User: The target is a bacterial antibiotic biosynthesis monooxygenase: MLTKAVFATLVAREGKEAEVEVFLRSAKTIIEGEPGTRTWYAVKINSREYGIFDTFDDEKGMQTHLHGRVAEALAAQAPELFSEDPIISTYDILANT

The starting nanobody, numbered sequentially, is: QVQLVESGGGLVQAGGSLRLSCAASGYTFSIYAMGWFRQAPGKEREGVAAMFLDDGYELYADSVKGRFTISRDKGKNTVYLQMDSLKPEDTATYYCAAIDDAWGPFAFTQWGQGTQVTVSS

Predicted starting complex, target first:
């Protein structure tokens, strides 16, 4: 049963859009090795904005992800890739299918 | 150690075509993506195109979609950039780059020395 979600908003620096997309696609393989992360979507919102939406069974799985390899890599590369600090918000899931 | 060698640059008239090549050699078994970047004088380097070698997934900058095509030799760590309908704005030094999982899966850490493309009007 999914109970927790994370949504992250990313704004690419001009000229870094392709590198952001590569980062997000590379993260997929790392996430596939995180059993506590139940679903993970990386999306392109417009020419410079991207989002990540993830879901978890519980708080423990969510916190493991937020301190995981992808989160660490995102933080390390953020100054080079993004024009703004990533905005990361957590949510309780009220309903899903 | 991975070495990336670009070739195929040159001078071409607007509307023309060029094909760039990038060969990876050395310790190549953990390369899983290769791409092309460019830098014009006075501008920051920007990504142009990339390909994931495991499934062939392609990415393009909006500015080159429909004009540039990334491709590879089957069974080799060689990628190409076919550049059609070239414009003076495409004038830049073009760099081949690779993501090597052994050095971190999230960033291009292996770079070639670059090849000059000049598009005259």
């Amino acid at each position: 049963m999914l109970t927790k979600a994370v949504f992250a908003t990313l704004v690419a620096r001009e000229g870094k859009e392709a590198e952001v997309e590569v980062f997000l696609r590379s993260a997929k393989t790392i996430i596939e090795g995180e059993p506590g992360t139940r679903t993970w979507y990386a999306v392109k919102i417009n020419s410079r904005e991207y989002g990540i939406f993830d879901t978890f069974d519980d708080e423990k799985g969510m916190q493991t992800h937020l301190h995981g390899r992808v989160a660490e890599a995102l933080a390390a590369q953020a100054p080079e890739l993004f024009s703004e600090d990533p905005i990361i918000s957590t949510y309780d899931i009220l309903a899903n299918t | 150690q991975v070495q990336l060698v670009e070739s195929g640059g040159g001078l071409v008239q607007a509307g023309g075509s060029l094909r760039l090549s990038c060969a990876a050699s050395g310790y190549t078994f953990s390369i899983y993506a290769m791409g092309w970047f460019r830098q014009a004088p006075g501008k920051e380097r920007e990504g142009v195109a990339a390909m994931f070698l495991d499934d062939g997934y392609e990415l393009y900058a909006d500015s080159v979609k429909g004009r540039f095509t990334i491709s590879r030799d089957k069974g080799k760590n060689t990628v190409y950039l076919q550049m059609d309908s070239l414009k003076p704005e495409d004038t830049a030094t073009y760099y081949c780059a690779a993501i090597d999982d052994a050095w971190g899966p999230f960033a291009f850490t292996q770079w070639g020395q670059g090849t000059q493309v000049t598009v005259s009007s």

Advisor: All structures and binding outcomes here are computed, not measured.

User: In the binder's CDR2, Tyr57 packs against target Arg25. Is Y57W something I'd regret ordering?

Advisor: Not really; predicted binding is about unchanged. Trp57 also lies against Arg25, and binder Leu59 picks up target Ala18. Either ring seems adequate for covering the arginine. The starting design remains the incumbent.

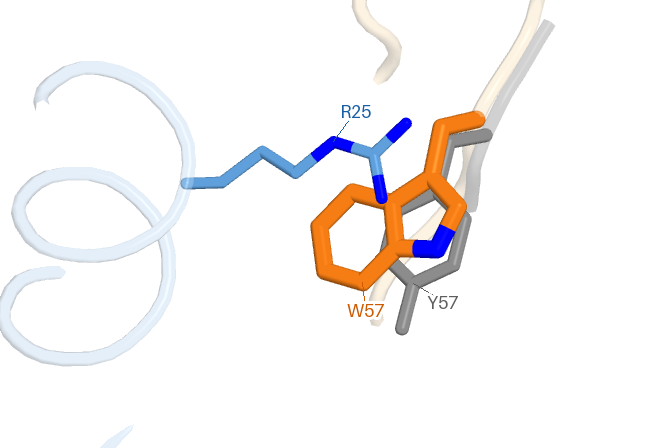
Y57W beside target Arg25, with the old side chain gray, the new one orange and target residues blue. Each close-up shows one of several predicted models, with close polar atoms joined by dashes; only those that persist from model to model count as bonds in the text.

User: In CDR3, Phe106 nestles among target Phe23, Ser26, Ala27, Ile30, Val70 and Ala73, while Phe108 meets target Val22. Say whether F106S with F108L raises binding.

Advisor: It doesn't; predicted binding falls sharply, and no reliable pose emerges. A small, polar serine probably suits that largely hydrophobic pocket poorly, though F108L may share the blame.

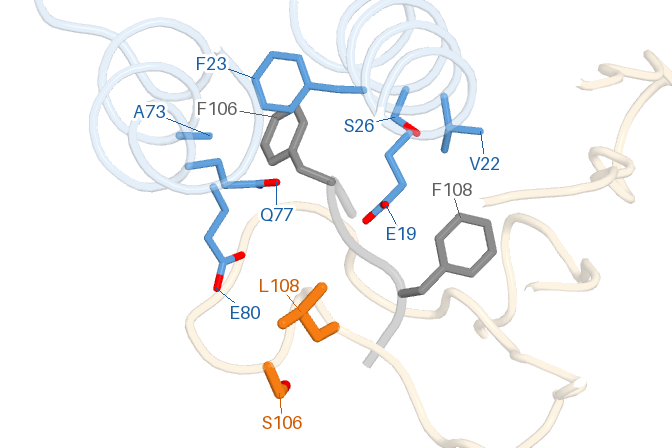
F106S and F108L overlaid on the earlier pose, near target Val22, Phe23, Ser26 and Ala73.

User: Leu59 rests on target Glu21 and Val22. Would the L59N variant outcompete the incumbent?

Advisor: No, it is predicted to lose. Asn59 touches target Ala18 and hydrogen-bonds to its backbone and to Glu21. Those bonds may not repay the cost of shedding water and giving up a broad nonpolar surface.

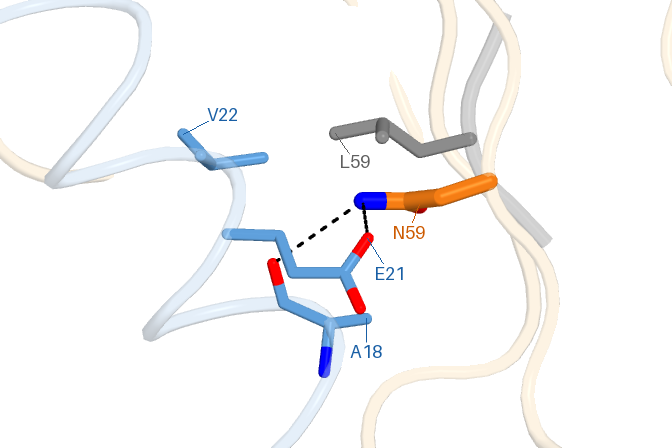
L59N beside target Ala18, Glu21 and Val22.

User: I need a binder at least as good as the incumbent. Does F106V, which shrinks the side chain in the target's Phe23 pocket, clear that bar?

Advisor: Yes, it roughly matches it in the predictions, though the incumbent stays. Val106 keeps target Phe23, Ser26 and Ala73 and adds a backbone hydrogen bond with Gln77. Binder Pro105 loses its bond to target Ser26, while framework Arg45 engages target Lys16 and Glu80. These gains may offset the emptier pocket.

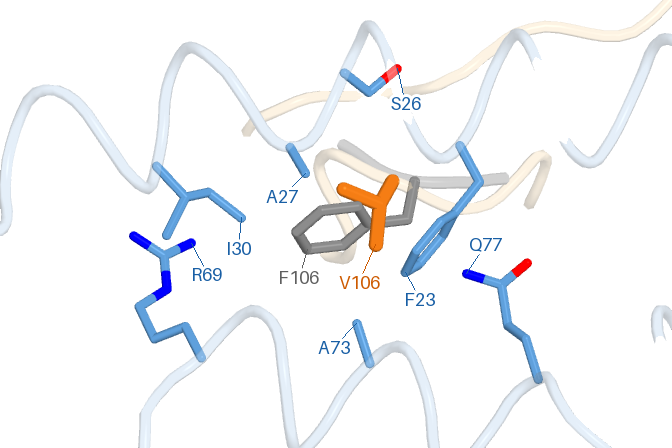
F106V among target Phe23, Ser26, Ala73 and Gln77.

User: Ala107 grazes target Gln77, and Phe108 sits on target Val22. Would I regret ordering A107S with F108V?

Advisor: Probably; predicted binding gets worse. Ser107 still grazes Gln77, but Val108 has no stable contact. The pose shifts, and losses include the salt bridge from binder Asp62 to target Lys44. Valine may be too short here, though neither edit is isolated.

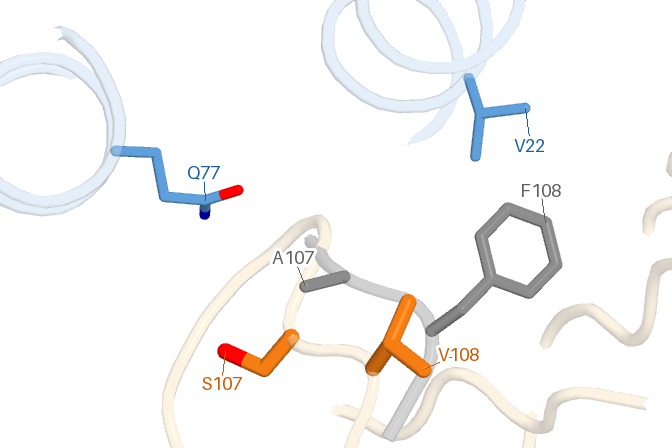
A107S and F108V near target Val22 and Gln77.

User: Tyr32 in CDR1 brushes target Ser26, and Asp55 in CDR2 forms a salt bridge with target Arg25. Say whether Y32F with D55F raises binding.

Advisor: It doesn't; the prediction is far worse, with no dependable pose. Removing the arginine's charged partner is the likelier cause, but Y32F could contribute.

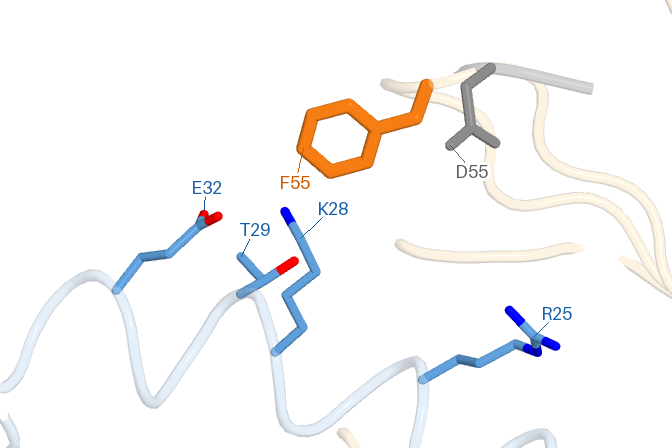
D55F near target Arg25, Lys28, Thr29 and Glu32.

User: Would Y32S, replacing the tyrosine that skims target Ser26, outcompete the incumbent?

Advisor: Yes, it is predicted to, and it becomes the incumbent. Ser32 makes no lasting contact with the target, so the contacts don't explain the gain.

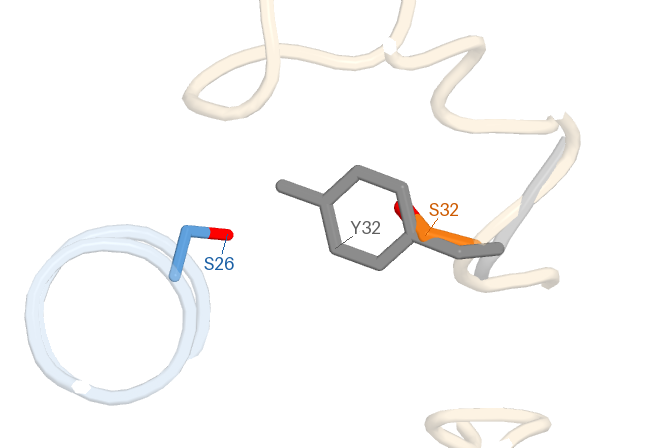
Y32S near target Ser26.

User: Ala33 has no stable target contact, and Ala107 grazes target Gln77. Does A33V with A107K at least equal the incumbent?

Advisor: Yes, it surpasses it in the predictions, and both edits carry forward. Val33 lightly touches target Val22 and Ser26, and Lys107 brushes target Gln77 and Glu80, although binder Pro105 loses its Ser26 bond. Extra nonpolar bulk or a positive charge near the glutamate could be helping.

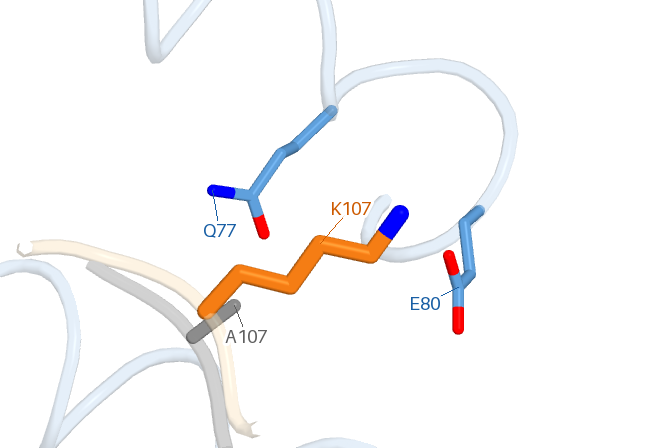
A107K near target Gln77 and Glu80.

User: Leu59 still lies on target Glu21 and Val22. Is L59Y an order I'd regret?

Advisor: Not really; predicted binding is about level, so the incumbent stands. Tyr59 covers target Ala18 and Glu21, while binder Glu46 leaves target Gly15. The ring may supply the broad packing surface that asparagine lacks.

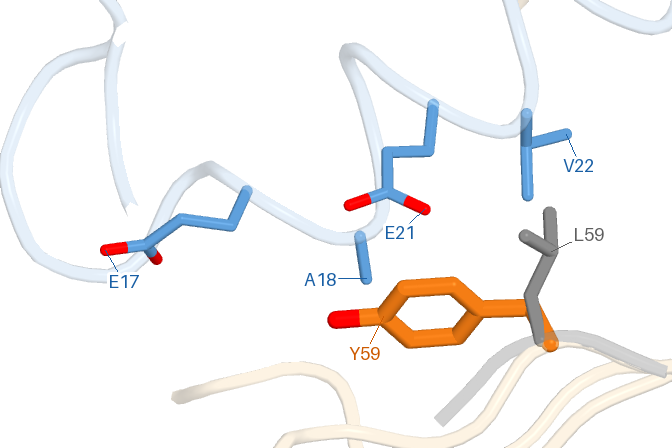
L59Y beside target Ala18, Glu21 and Val22.

User: Val33 skims target Val22 and Ser26, and Phe108 leans on Val22. Say whether V33I with F108L raises binding.

Advisor: It doesn't; it lowers predicted binding. Ile33 touches the same residues just as lightly, but Leu108 loses hold of the target, and binder Phe106 slips off target Val70. As with valine, this suggests that position 108 needs the ring's reach, though V33I may also matter.

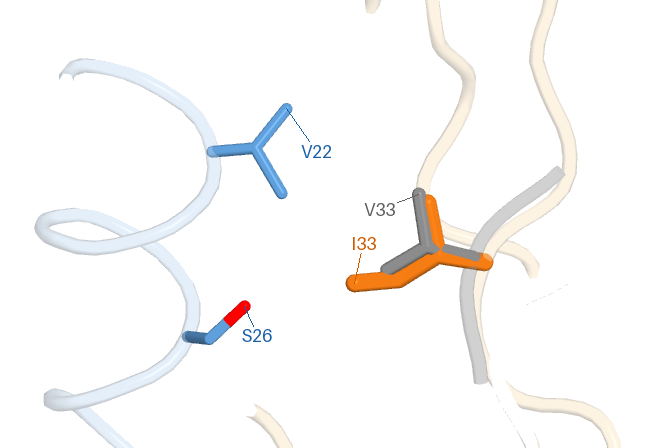
V33I near target Val22 and Ser26.

User: In CDR2, Phe52 covers target Val22, Arg25 and Ser26. Leu59 meets target Glu21 and Val22, Pro105 grazes target Arg69, and Phe108 contacts Val22. Would F52Y, L59W, P105W and F108I together outcompete the incumbent?

Advisor: No, the variant is predicted to lose badly and finds no convincing pose. Three larger side chains could crowd the interface, but no single edit can be blamed.

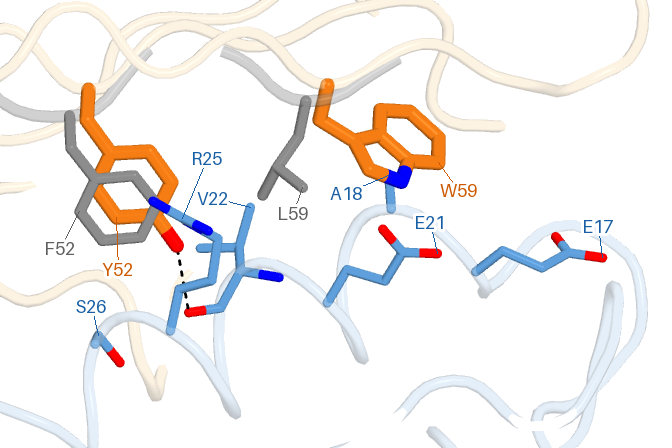
F52Y and L59W near target Glu21, Val22, Arg25 and Ser26.

User: Phe52 and Tyr57 both press on target Arg25. Does F52L with Y57R at least match the incumbent?

Advisor: No, it falls far short in the predictions, without a trustworthy pose. Arg25 loses two aromatic partners and may be repelled by the new arginine.

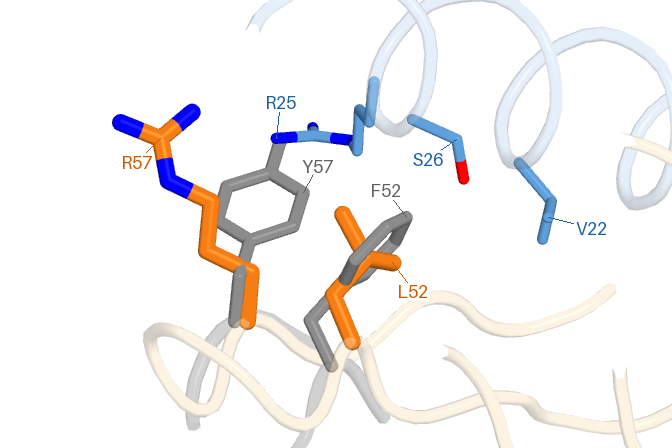
F52L and Y57R near target Val22, Arg25 and Ser26.

User: Would I regret ordering F52L alone, replacing the ring over target Val22, Arg25 and Ser26?

Advisor: Probably; predicted binding gets much worse. Leu52 keeps only Arg25. Binder Phe106 gains a backbone bond with target Gln77 but loses Val70. Leucine apparently cannot span this stretch of target helix as the flat ring does.

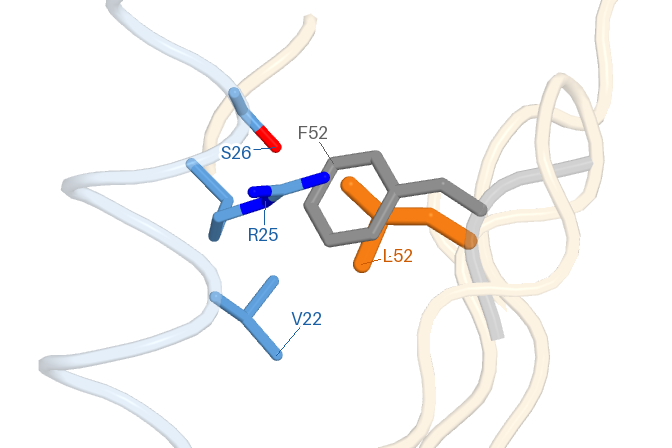
F52L beside target Val22, Arg25 and Ser26.

User: Tyr57 lies along target Arg25, and Leu59 against target Glu21 and Val22. Say whether Y57I with L59Y raises binding.

Advisor: It doesn't; predicted binding drops steeply. Yet Ile57 still contacts Arg25, Tyr59 reaches all three residues, and binder Phe108 adds target Glu19. Since L59Y alone is neutral, suspicion falls on Y57I or the combination. An aromatic face may suit arginine's flat, charged end better than a branched chain does.

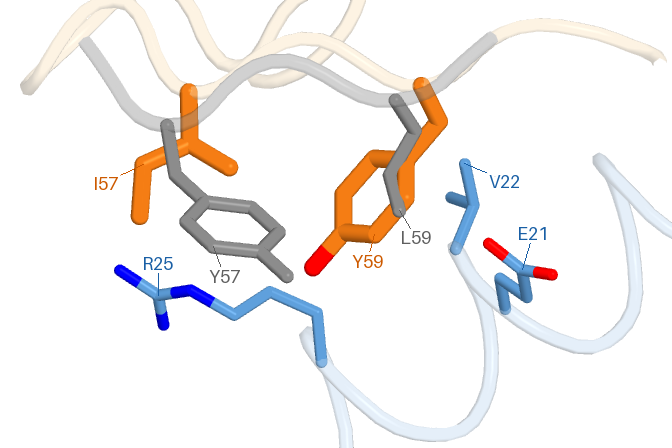
Y57I and L59Y beside target Glu21, Val22 and Arg25.

User: Phe52 and Leu59 cover the target helix around Val22. Ile99 brushes target Val22 and Ser26, and Lys107 brushes target Gln77 and Glu80. Would F52V, L59H, I99V and K107S together outcompete the incumbent?

Advisor: No, a heavy loss is predicted, with no credible pose. Given the F52L result, the still smaller valine could be enough to explain it, though the edits aren't separated.

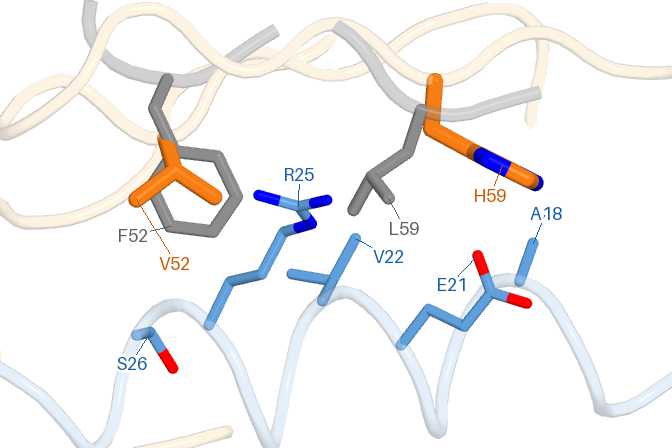
F52V and L59H near target Glu21, Val22, Arg25 and Ser26.

User: Phe52 and Leu59 share target Val22. Does F52S with L59K meet the incumbent's standard?

Advisor: No, it is predicted to fall well short, and its pose is unresolved. Lysine could in principle pair with target Glu21, but stripping two hydrophobic side chains from Val22 probably costs more.

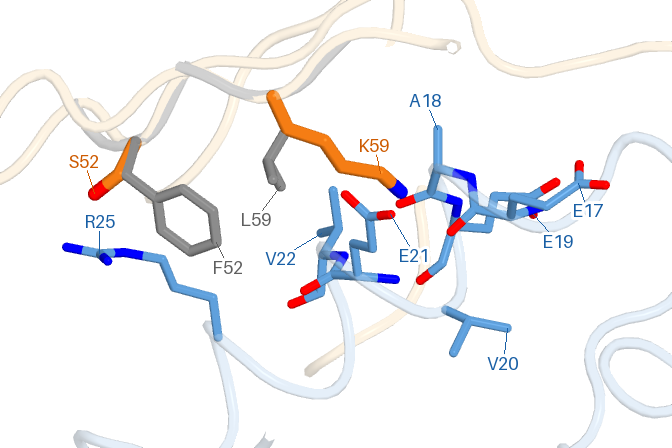
F52S and L59K overlaid on the earlier pose, near target Glu21, Val22 and Arg25.

User: Neither Asp101 nor Gly104 in CDR3 has a stable target contact. Is D101R with G104N something I'd regret ordering?

Advisor: No, predicted binding improves, making this the incumbent. Arg101 stays clear of the target, Asn104 grazes target Gln77, and binder Pro105 regains its backbone bond with target Ser26. The loop may sit more favorably, but the contacts explain little.

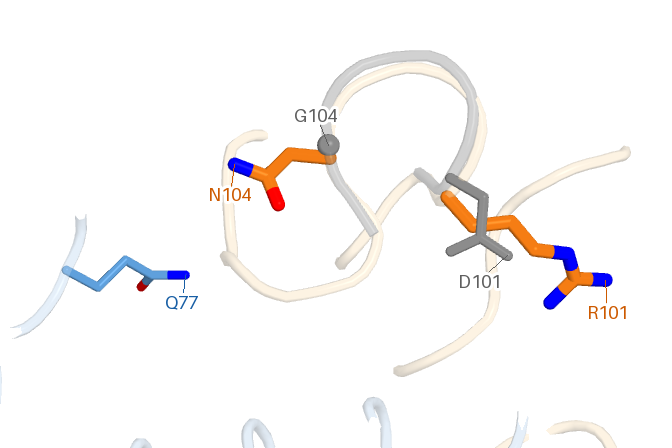
D101R and G104N near target Gln77.

User: Phe52 and Tyr57 flank target Arg25, and Phe106 fills the pocket. Lys107 now rests on target Gln77 and forms a salt bridge with target Glu80. Say whether F52W, Y57Q, F106W and K107L together raise binding.

Advisor: They don't; predicted binding is much lower. Trp52 hydrogen-bonds to target Ser26, and Trp106 trades target Val70 for Gln77. Gln57 hardly reaches Arg25, Leu107 cannot form the salt bridge, and binder Pro105 loses its Ser26 bond. Thinner cover on Arg25 is one plausible cause among several.

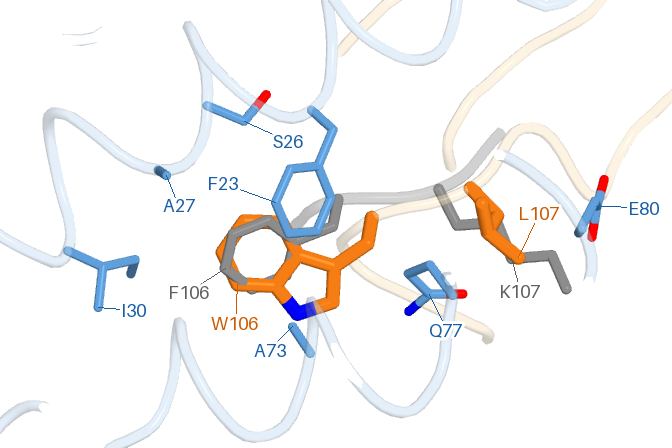
F106W and K107L among target Phe23, Ile30, Gln77 and Glu80.

User: Met34, Asp54 and Trp103 have no stable target contacts, while Phe106 occupies the pocket. Would M34V, D54G, W103I and F106L together outcompete the incumbent?

Advisor: Yes, the variant is predicted to win, and all four edits are kept. The first three positions remain out of contact. Leu106 retains the whole pocket and adds a backbone bond with target Gln77. Binder Arg45 bonds with target Lys16, and Phe108 gains target Glu19, while the salt bridges of binder Asp62 and Lys107 and the Pro105 bond disappear. Leucine may fit the pocket well, but the credit can't be assigned to one edit.

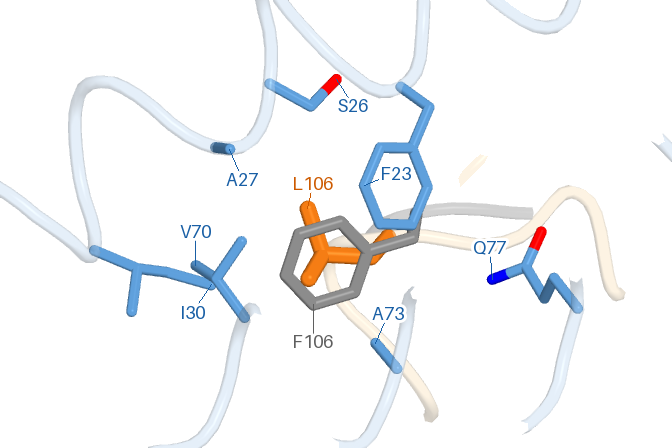
F106L among target Phe23, Ser26, Ala27, Ile30, Val70, Ala73 and Gln77.

User: Which design is best overall?

Advisor: That variant, which is predicted to bind far better than the start and has a confidently modelled interface. It carries Y32S, A33V, M34V, D54G, D101R, W103I, G104N, F106L and A107K.

Its sequence is: QVQLVESGGGLVQAGGSLRLSCAASGYTFSISVVGWFRQAPGKEREGVAAMFLGDGYELYADSVKGRFTISRDKGKNTVYLQMDSLKPEDTATYYCAAIDRAINPLKFTQWGQGTQVTVSS

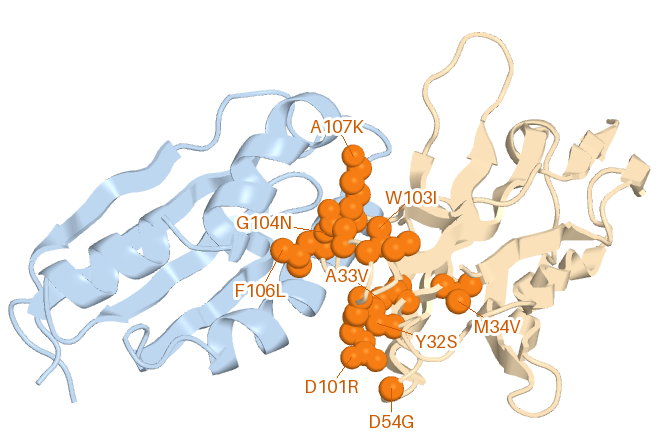
The final complex, with the target pale blue, the binder pale orange and side chains that differ from the start as orange spheres.

User: What does this target want from a binder?

Advisor: The predictions favor close packing along the target helix bearing Val22, Arg25 and Ser26. Binder Phe52 has the clearest support, since even leucine there is very costly. Target Arg25 appears to want an aromatic ring at binder position 57 and an acidic partner at 55. Position 59 accepts leucine or tyrosine, and Phe108 seems worth keeping against target Glu19 and Val22.

The pocket around target Phe23, Ile30 and Val70 favors a hydrophobic side chain at binder position 106. Valine matches phenylalanine, and the best design uses leucine. At the edges, the predictions favor serine at binder position 32 and, as a pair, Val33 and Lys107. Framework Arg45 supplies a salt bridge to target Glu80.

They argue against removing the rings at binder positions 52, 57 and 108, or trading broad packing for small polar side chains, even when new hydrogen bonds form.